# Mutating an antibody Fv against an actinomycete polyketide cyclase family protein

Target, a polyketide cyclase / dehydrase and lipid transport protein from Actinomycetes: MSTISESVNVTVPIRAAYDQWTRFETFPQFMKDVEEIRRLADGTLRWTVRIAGVTREFTARITELLPDGRVAWTSLDGPTHAGVVTFRRLDETTTRVTVQLEIDPAGFAGRTGDGPGPLGRRVKGDLQRFKRFIESRYAAGRG

Starting Fv: VH: EVQLVESGGGLVQPGGSLRLSCAASGYTFSYLDINWVRQAPGKGLEWMGWIFAYNSKAIYADSVKGRFTFSLDTSKSTAYLQMNSLRAEDTAVYYCARDGLYYYLDYWGQGTLVTVSS VL: DIQMTQSPSSLSASVGDRVTITCKASQNIYSFLAWYQQKPGKAPKALIYSASRLQSGVPYRFSGSGSGTDFTLTISSLQPEDFATYYCQQYFITPYTFGQGTKVEIK

Here is the predicted structure of the unmutated complex.
């Protein structure tokens, strides 16, 4: 199991940041490797992920939705992984978002010959995309 | 000020088609998503689906999947609802509503009436 | 699909009365619940989001509470402009679903 932890500061209120991370269907807008997430009738999430041209699907369960505090999920099948997003109010218009991923590297077929470094850079890139996305969305929604 | 204005409603025969428009103003259209909600006369509200502004992909309620298509023209800040194979039970006021910053429907249009009559 | 059940379906009240409307979800929706007000011939208006947060411009006599499956909309002192139909709506899992509505009428 590898642990990846990355943070970003976003200029939006904590509720705006939190609510965005509860909308799993929108993750493809800022997570490069996520192609689609669908909510199933039993409340679980069906993920479709594409990495290096290889498409993988798996089901995950939401394990925690603590308002303005935490969003968490864990895999039910396929490659073992879990994700936790935490939120810290820096001031009324600035929030620190921290993403922690627990990933079994073997589940991604040893294609990560460079170890966990490339995954950490991917998550950092996703958080920069998230920053641009949420700040633009917040400006539009204040409109 | 944020405004959504539906148009294109009217009387149509069963099996017919109709296209509704939802013109948006007062915000940057491409950052917030559009939902369609309908209300049959004397009845409650029914969510019909949601279209993502960033890529024009849509999620449909089962009641309309296959018959109705959502689309966007971001250059005109307008959402469209194409309705095909209309049935009497599709008679309703059709609303467009914006997915706000916190993902509830924060602004609604005034609605447009569609009557499907045999 | 998540079923939303409102109680009561209708009520009669006088100006100044405290009005309470309940909404029950068929499964945990956390705090992803909104309340809307609809007057005859008009579009719905958002009142409450995230179960308890007031939409901008909504009078403070409106309040919401609850989480999980049980939610309440309260009007602390009913005003003439508050006679309307009120809907709860979950926005946790698609398809998003509304309660059947609660009509508040003049006694």
């Amino acid at each position: 199991m590898s642990t990846i932890s990355e943070s970003v500061n976003v200029t939006v209120p904590i509720r705006a940041a939190y609510d965005q991370w509860t909308r799993f269907e929108t993750f493809p807008q800022f997570m490069k490797d996520v192609e689609e997430i669908r909510r199933l009738a039993d409340g679980t999430l069906r993920w479709t992920v594409r990495i290096a041209g290889v498409t993988r699907e798996f089901t995950a369960r939401i394990t925690e939705l603590l308002p303005d505090g935490r969003v968490a999920w864990t895999s039910l099948d396929g490659p073992t992984h879990a994700g936790v997003v935490t939120f810290r109010r820096l001031d009324e218009t600035t929030t620190r978002v921290t993403v922690q991923l627990e990933i079994d590297p073997a589940g991604f077929a040893g294609r990560t010959g460079d170890g966990p470094g490339p995954l950490g850079r991917r998550v950092k890139g996703d958080l920069q995309r998230f920053k641009r996305f949420i700040e633009s969305r917040y400006a539009a929604g204040r409109g | 000020e944020v405004q959504l204005v539906e148009s294109g409603g009217g009387l149509v025969q069963p099996g017919g088609s109709l296209r509704l428009s939802c013109a948006a103003s007062g915000y940057t259209f491409s950052y917030l998503d559009i939902n369609w909600v309908r209300q049959a006369p004397g009845k409650g509200l029914e969510w019909m689906g949601w279209i993502f502004a960033y890529n024009s992909k849509a999620i449909y309620a089962d009641s309309v999947k296959g018959r109705f298509t959502f689309s966007l023209d971001t250059s005109k800040s307008t959402a469209y609802l194409q309705m095909n194979s209309l049935r009497a039970e599709d008679t309703a006021v059709y609303y467009c509503a914006r997915d706000g910053l916190y993902y509830y429907l924060d602004y609604w249009g005034q609605g447009t009436l569609v009557t499907v009559s045999s | 699909d998540i079923q939303m059940t409102q109680s009561p379906s209708s009520l009669s009240a006088s100006v100044g009365d405290r009005v309470t409307i309940t909404c029950k979800a068929s499964q945990n929706i956390y705090s992803f619940l909104a309340w809307y007000q609809q007057k005859p011939g008009k579009a719905p208006k958002a009142l409450i989001y995230s179960a308890s947060r007031l939409q901008s411009g909504v009078p403070y006599r409106f309040s919401g509470s609850g989480s999980g499956t049980d939610f309440t909309l309260t009007i602390s002192s009913l005003q003439p402009e508050d006679f309307a139909t009120y809907y709860c709506q979950q926005y946790f899992i698609t398809p998003y679903t509304f309660g059947q509505g609660t009509k508040v009428e003049i006694k």

The site spans the target's helical residues from Arg15 to Gln29, a C-terminal stretch around Arg137, and strands carrying Arg39 and Leu65. The heavy chain covers mainly the helices, the light chain reaches toward the strands, and both meet at target Arg23.

All structures here are computed, and every binding effect is a prediction, not a measurement. Numbering is sequential along each chain and follows no antibody scheme. Each mutant is made from and compared with the template, the best design at that point.

## The heavy-chain CDR3 and nearby light-chain loops

Heavy-chain Leu101→Gly makes predicted binding weaker. In the starting Fv, this CDR3 leucine rests against target Arg137, Tyr138 and Gly141. The mutant cannot be placed reliably, so its contacts are unknown, but glycine probably leaves that surface uncovered and loosens the loop.

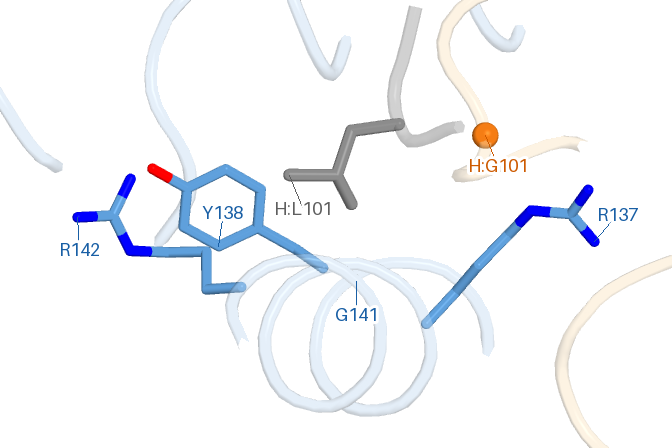
Heavy-chain Leu101→Gly, with the old side chain in gray, the new residue in orange, and target Arg137, Tyr138, Gly141 and Arg142 in blue. Each close-up shows one of several predicted models, with close polar atoms joined by dashes; the text goes by what most predictions agree on, which may be fewer bonds.

With heavy-chain Tyr103→Met / light-chain Ser50→Thr, predicted binding is much weaker. The tyrosine hydrogen-bonds to target Gln20 and Arg137 and also lies against Arg23 and Thr26, while the CDR2 serine hydrogen-bonds to target Arg15. Methionine has neither ring nor hydroxyl, which makes it a plausible cause. However, the mutant's position is uncertain, and neither mutation is tested alone.

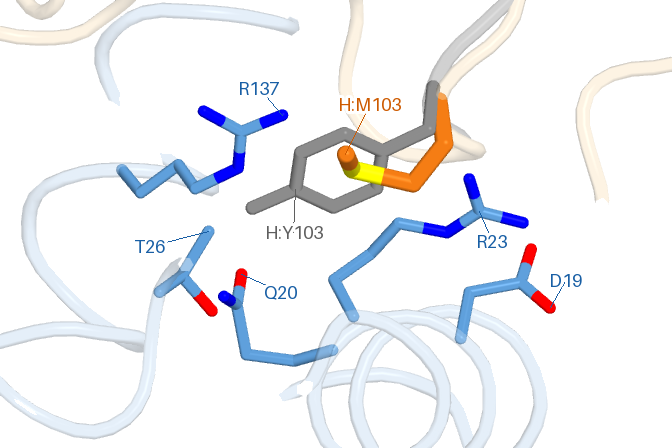
Heavy-chain Tyr103→Met, overlaid on the template's pose, among target Asp19, Gln20, Arg23, Thr26 and Arg137.

Light-chain Phe92→Met gives much weaker predicted binding. This CDR3 phenylalanine sits against target Arg39 and Leu65, and its backbone hydrogen-bonds to Arg39. No dependable arrangement emerges for the mutant. Methionine is also hydrophobic, so the flat, rigid shape of the ring may be what matters.

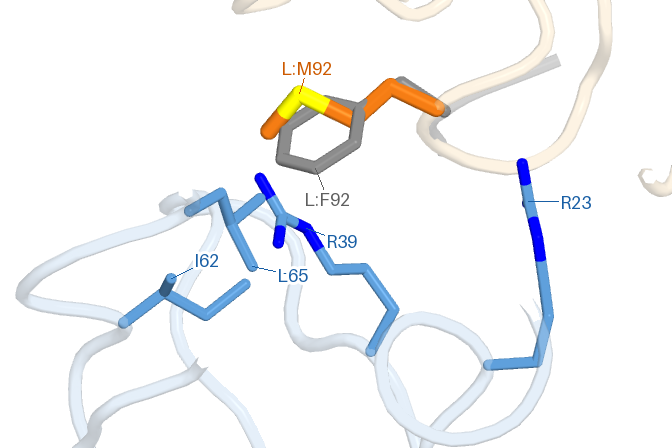
Light-chain Phe92→Met beside target Arg23, Arg39, Ile62 and Leu65.

For heavy-chain Arg98→Ser, predicted binding is much weaker. The arginine, at the base of CDR3, only grazes target Ala140 and Gly141, and the mutant's contacts cannot be read with confidence. So little contact does not explain the loss. An arginine here often supports the shape of an antibody's CDR3, a role serine may not fill.

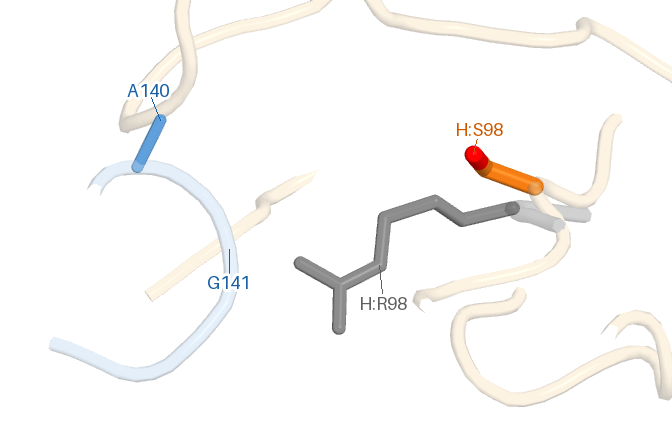
Heavy-chain Arg98→Ser near target Ala140 and Gly141.

Heavy-chain Tyr102→Glu leaves predicted binding far weaker. The CDR3 tyrosine lies across target Arg15, Ala16 and Asp19, whereas the mutant has no well-defined placement. Glutamate removes the ring and may bring negative charge too close to Asp19, costs that any attraction to Arg15 apparently fails to repay.

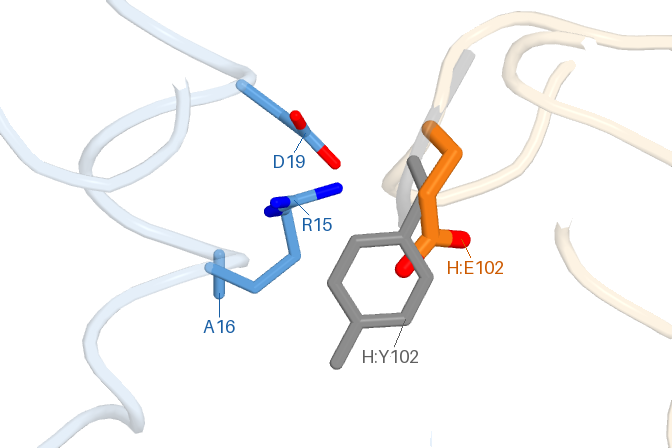
Heavy-chain Tyr102→Glu facing target Arg15, Ala16 and Asp19.

## The CDR1 loops

Predicted binding is weaker with heavy-chain Leu32→Pro. The leucine is part of a cluster surrounding target Arg137, along with heavy-chain Tyr31 and CDR3. The mutant complex is too uncertain to interpret, but proline could both shorten the reach toward Arg137 and distort the loop's backbone.

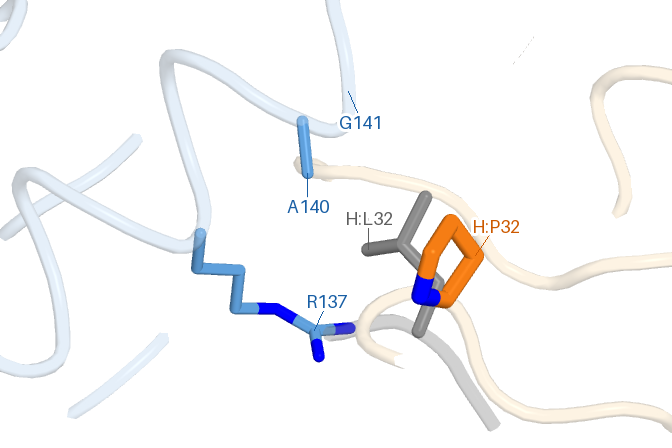
Heavy-chain Leu32→Pro with target Arg137, Ala140 and Gly141.

Light-chain Phe32→Tyr weakens predicted binding. The phenylalanine presses against target Thr22 and Arg23, and where the tyrosine would sit is unresolved. Since only a hydroxyl is added, the spot may lack either room or a hydrogen-bond partner for it. The starting Fv remains the template.

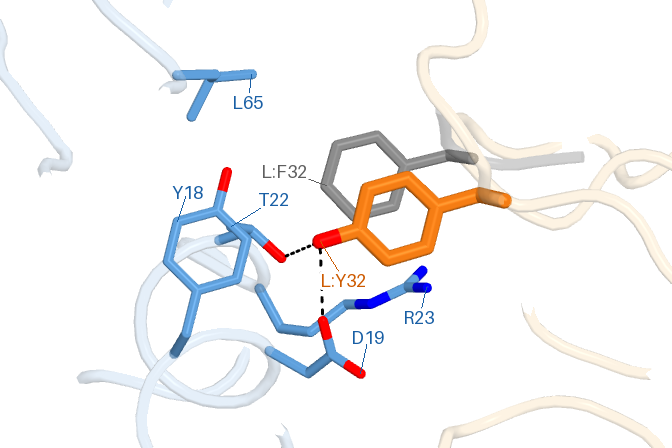
Light-chain Phe32→Tyr among target Tyr18, Asp19, Thr22, Arg23 and Leu65.

## Opposite target Asp19, Glu36 and Arg23

Heavy-chain Tyr102→His makes predicted binding stronger. Histidine keeps the tyrosine's contact with target Arg15 and Ala16 and forms a hydrogen bond to Asp19, which the tyrosine merely rests against. A smaller ring that can donate a hydrogen bond seems to suit this acidic neighbor, consistent with glutamate's poor showing.

Elsewhere, heavy-chain Thr28 gains contact with target Ala140, heavy-chain Tyr103 with target Asp19, and light-chain Phe32 with target Leu65. This mutant becomes the template.

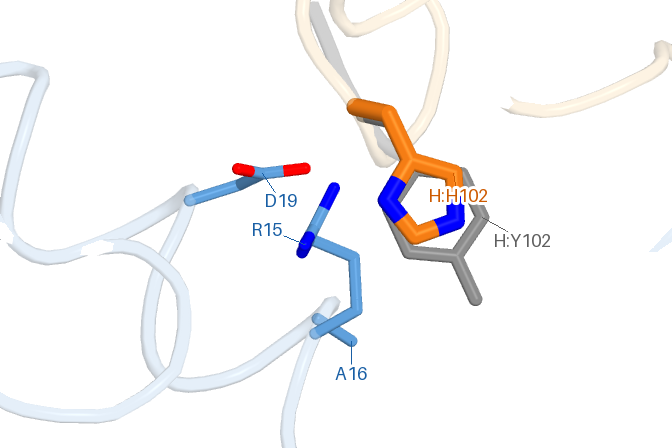
Heavy-chain Tyr102→His facing target Arg15, Ala16 and Asp19.

With heavy-chain Lys57→Tyr, predicted binding is weaker. The CDR2 lysine has no consistent partner on the target, and tyrosine only brushes target Glu36. Heavy-chain Arg98 gains a hydrogen bond to the target's Gly141 backbone, and light-chain Arg53 a salt bridge to target Asp68, so the contacts do not account for the decline. Losing a positive charge near Glu36 is one possible reason.

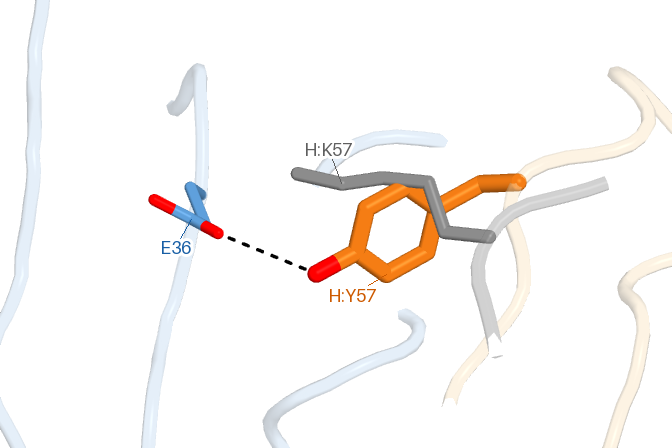
Heavy-chain Lys57→Tyr near target Glu36.

Light-chain Tyr91→Asp gives much stronger predicted binding. In the template, this CDR3 tyrosine holds target Arg23 through a backbone hydrogen bond. Aspartate keeps that bond and adds a salt bridge to the same arginine.

Heavy-chain Arg98 also gains its bond to the target's Gly141 backbone. Meanwhile, light-chain Ser50 loses its hydrogen bond to target Arg15, light-chain Phe92 leaves target Leu65, and heavy-chain Tyr103 leaves target Asp19. Pairing the charge of a central arginine appears to outweigh these losses. The template now carries light-chain Asp91 and heavy-chain His102.

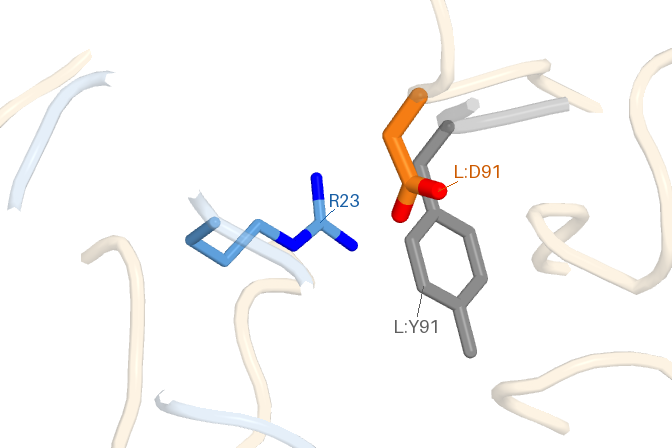
Light-chain Tyr91→Asp beside target Arg23.

## Along the target's C-terminal helix

Predicted binding is about the same after heavy-chain Leu101→Ile. Isoleucine still covers target Tyr138 and Gly141, and a backbone hydrogen bond to Arg137 replaces leucine's packing there. Either branched aliphatic side chain seems able to fill the space that glycine would leave empty. The template keeps leucine.

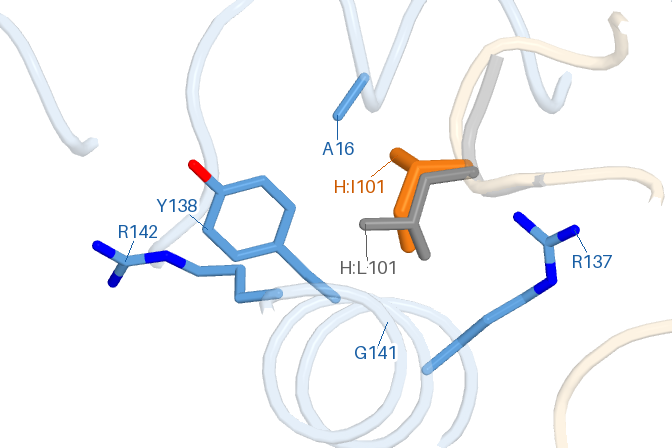
Heavy-chain Leu101→Ile with target Ala16, Arg137, Tyr138, Gly141 and Arg142.

Heavy-chain Thr28→Asp leaves predicted binding essentially unchanged. Both residues touch target Ala140 from CDR1, but the mutant lacks threonine's backbone-to-backbone hydrogen bond with it. That bond may contribute little, and the new carboxylate finds no charged partner. The mutation is not kept.

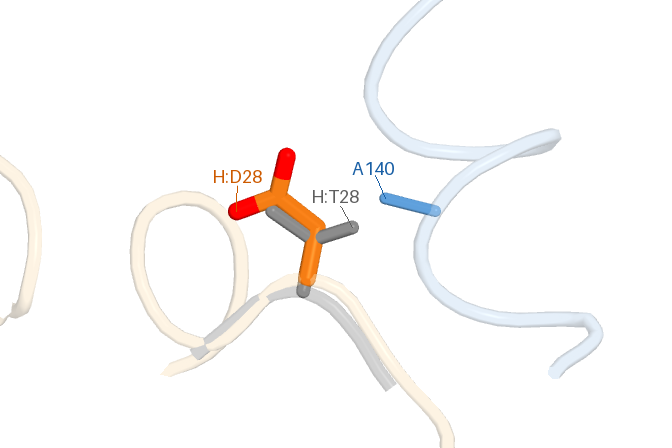
Heavy-chain Thr28→Asp next to target Ala140.

For heavy-chain Tyr54→Leu, predicted binding hardly moves. The CDR2 tyrosine contacts target Gln29, and leucine reaches both Gln29 and Phe133. Heavy-chain Trp50 gains contact with target Glu25 and heavy-chain Lys57 hydrogen-bonds to the target's Glu35 backbone, while heavy-chain Arg98 loses its bond to target Gly141. These exchanges may roughly cancel, and tyrosine stays.

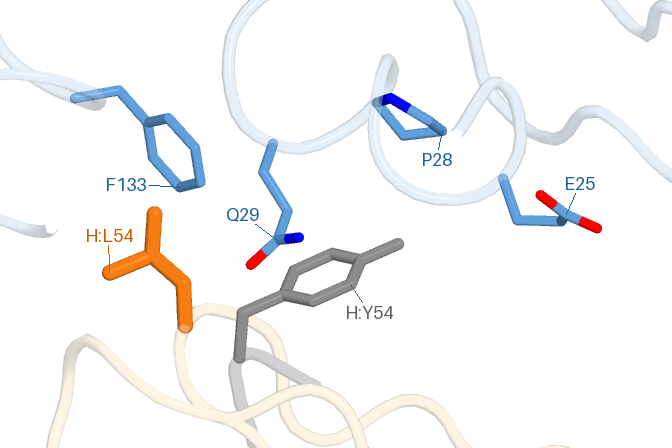
Heavy-chain Tyr54→Leu among target Glu25, Pro28, Gln29 and Phe133.

## Around target Tyr138, Leu65 and Arg39

Heavy-chain Leu101→Phe / light-chain Tyr30→Phe makes predicted binding much weaker. Like isoleucine, heavy-chain Phe101 keeps contact with target Tyr138 and Gly141 and trades packing against Arg137 for a backbone hydrogen bond. In light-chain CDR1, Phe30 meets target Leu65 just as tyrosine does. The contacts offer no clear explanation: the bulkier heavy-chain residue, the missing light-chain hydroxyl or both could be responsible.

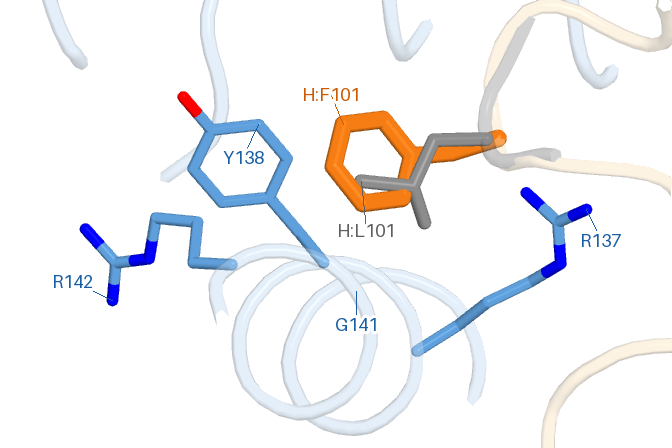
Heavy-chain Leu101→Phe against target Arg137, Tyr138, Gly141 and Arg142.

Predicted binding is weaker with light-chain Phe92→Thr. The backbone hydrogen bond to target Arg39 survives, but the packing against that arginine disappears, and new contact between heavy-chain His102 and target Asp19 does not compensate. Together with the methionine mutant, this suggests that Arg39 is better served by an aromatic face.

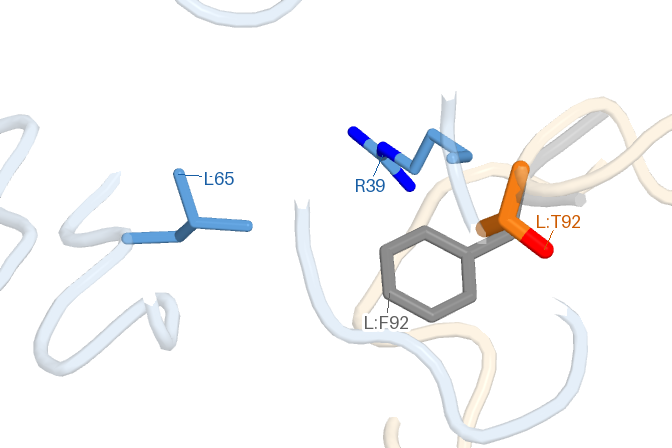
Light-chain Phe92→Thr beside target Arg39 and Leu65.

## The heavy-chain CDR2 and CDR3

Heavy-chain Phe52→Tyr leaves predicted binding about level. The CDR2 phenylalanine only skims target Glu25, and tyrosine makes similarly faint contact with Glu25 and Gln29. Heavy-chain His102 gains packing against target Asp19, but the added hydroxyl forms no steady hydrogen bond with the target. The template is unchanged.

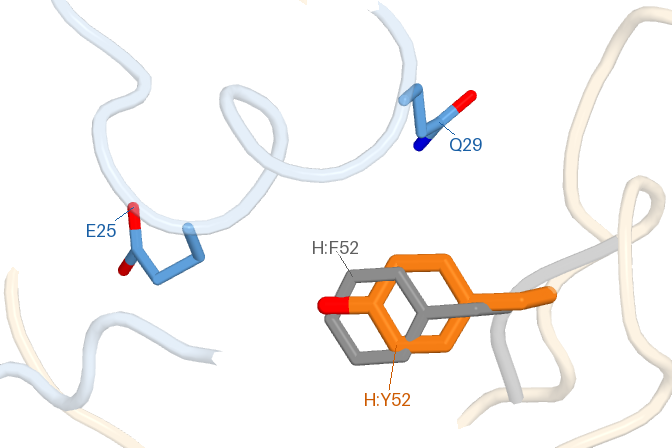
Heavy-chain Phe52→Tyr near target Glu25 and Gln29.

With heavy-chain Phe52→Arg / Leu101→Ile, predicted binding is stronger. Arginine makes only glancing contact with target Glu25, Thr26 and Gln29. Isoleucine again covers target Tyr138 and Gly141 and bonds to Arg137 through its backbone. Heavy-chain Lys57 gains a salt bridge to target Glu36, while heavy-chain Tyr103 loses its hydrogen bond to target Arg137.

Isoleucine alone is neutral on this same template, so the gain probably comes from the arginine or from the combination. Positive charge near target Glu25 could help, although no salt bridge appears between them. Both mutations are kept.

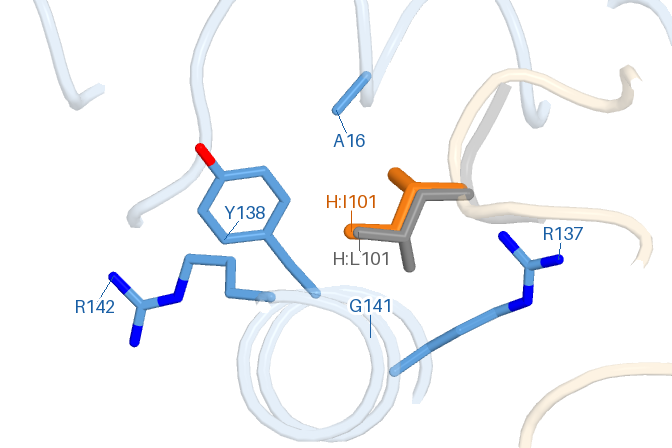
Heavy-chain Leu101→Ile among target Ala16, Arg137, Tyr138, Gly141 and Arg142.

## The whole interface

The best design carries heavy-chain Phe52→Arg / Leu101→Ile / Tyr102→His and light-chain Tyr91→Asp. Its predicted binding is much stronger than that of the starting Fv, and its interface is modeled with confidence.

Final Fv: VH: EVQLVESGGGLVQPGGSLRLSCAASGYTFSYLDINWVRQAPGKGLEWMGWIRAYNSKAIYADSVKGRFTFSLDTSKSTAYLQMNSLRAEDTAVYYCARDGIHYYLDYWGQGTLVTVSS VL: DIQMTQSPSSLSASVGDRVTITCKASQNIYSFLAWYQQKPGKAPKALIYSASRLQSGVPYRFSGSGSGTDFTLTISSLQPEDFATYYCQQDFITPYTFGQGTKVEIK

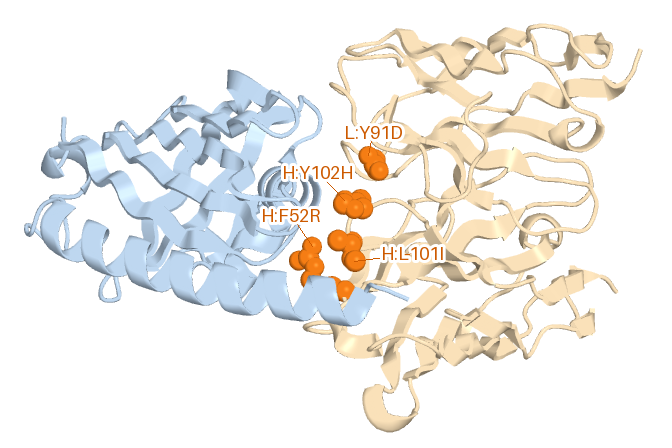
The final complex, with the target in pale blue, the Fv in pale orange, and side chains that differ from the start as orange spheres.

The predictions favor a binder that surrounds the target's arginines. At target Arg23, they favor a carboxylate at light-chain 91, with light-chain Phe32 and heavy-chain Tyr103 alongside. At target Arg39, they favor the ring of light-chain Phe92. Target Arg137 is enclosed by heavy-chain Tyr31, Leu32, Gly100 and Tyr103, with leucine or isoleucine at heavy-chain 101 covering the adjacent helix surface.

Opposite the target's acidic residues, the predictions favor histidine at heavy-chain 102 for Asp19 and, more tentatively, positive side chains at heavy-chain 52 and 57 for Glu25 and Glu36. Heavy-chain 28 and 54 tolerate the replacements tried.

They disfavor heavy-chain Pro32, Tyr57, Gly101 and Glu102, and light-chain Tyr32, Met92 and Thr92. Heavy-chain Met103 with light-chain Thr50, and heavy-chain Phe101 with light-chain Phe30, are disfavored as pairs. The predictions also favor keeping heavy-chain Arg98, however little of the target it touches.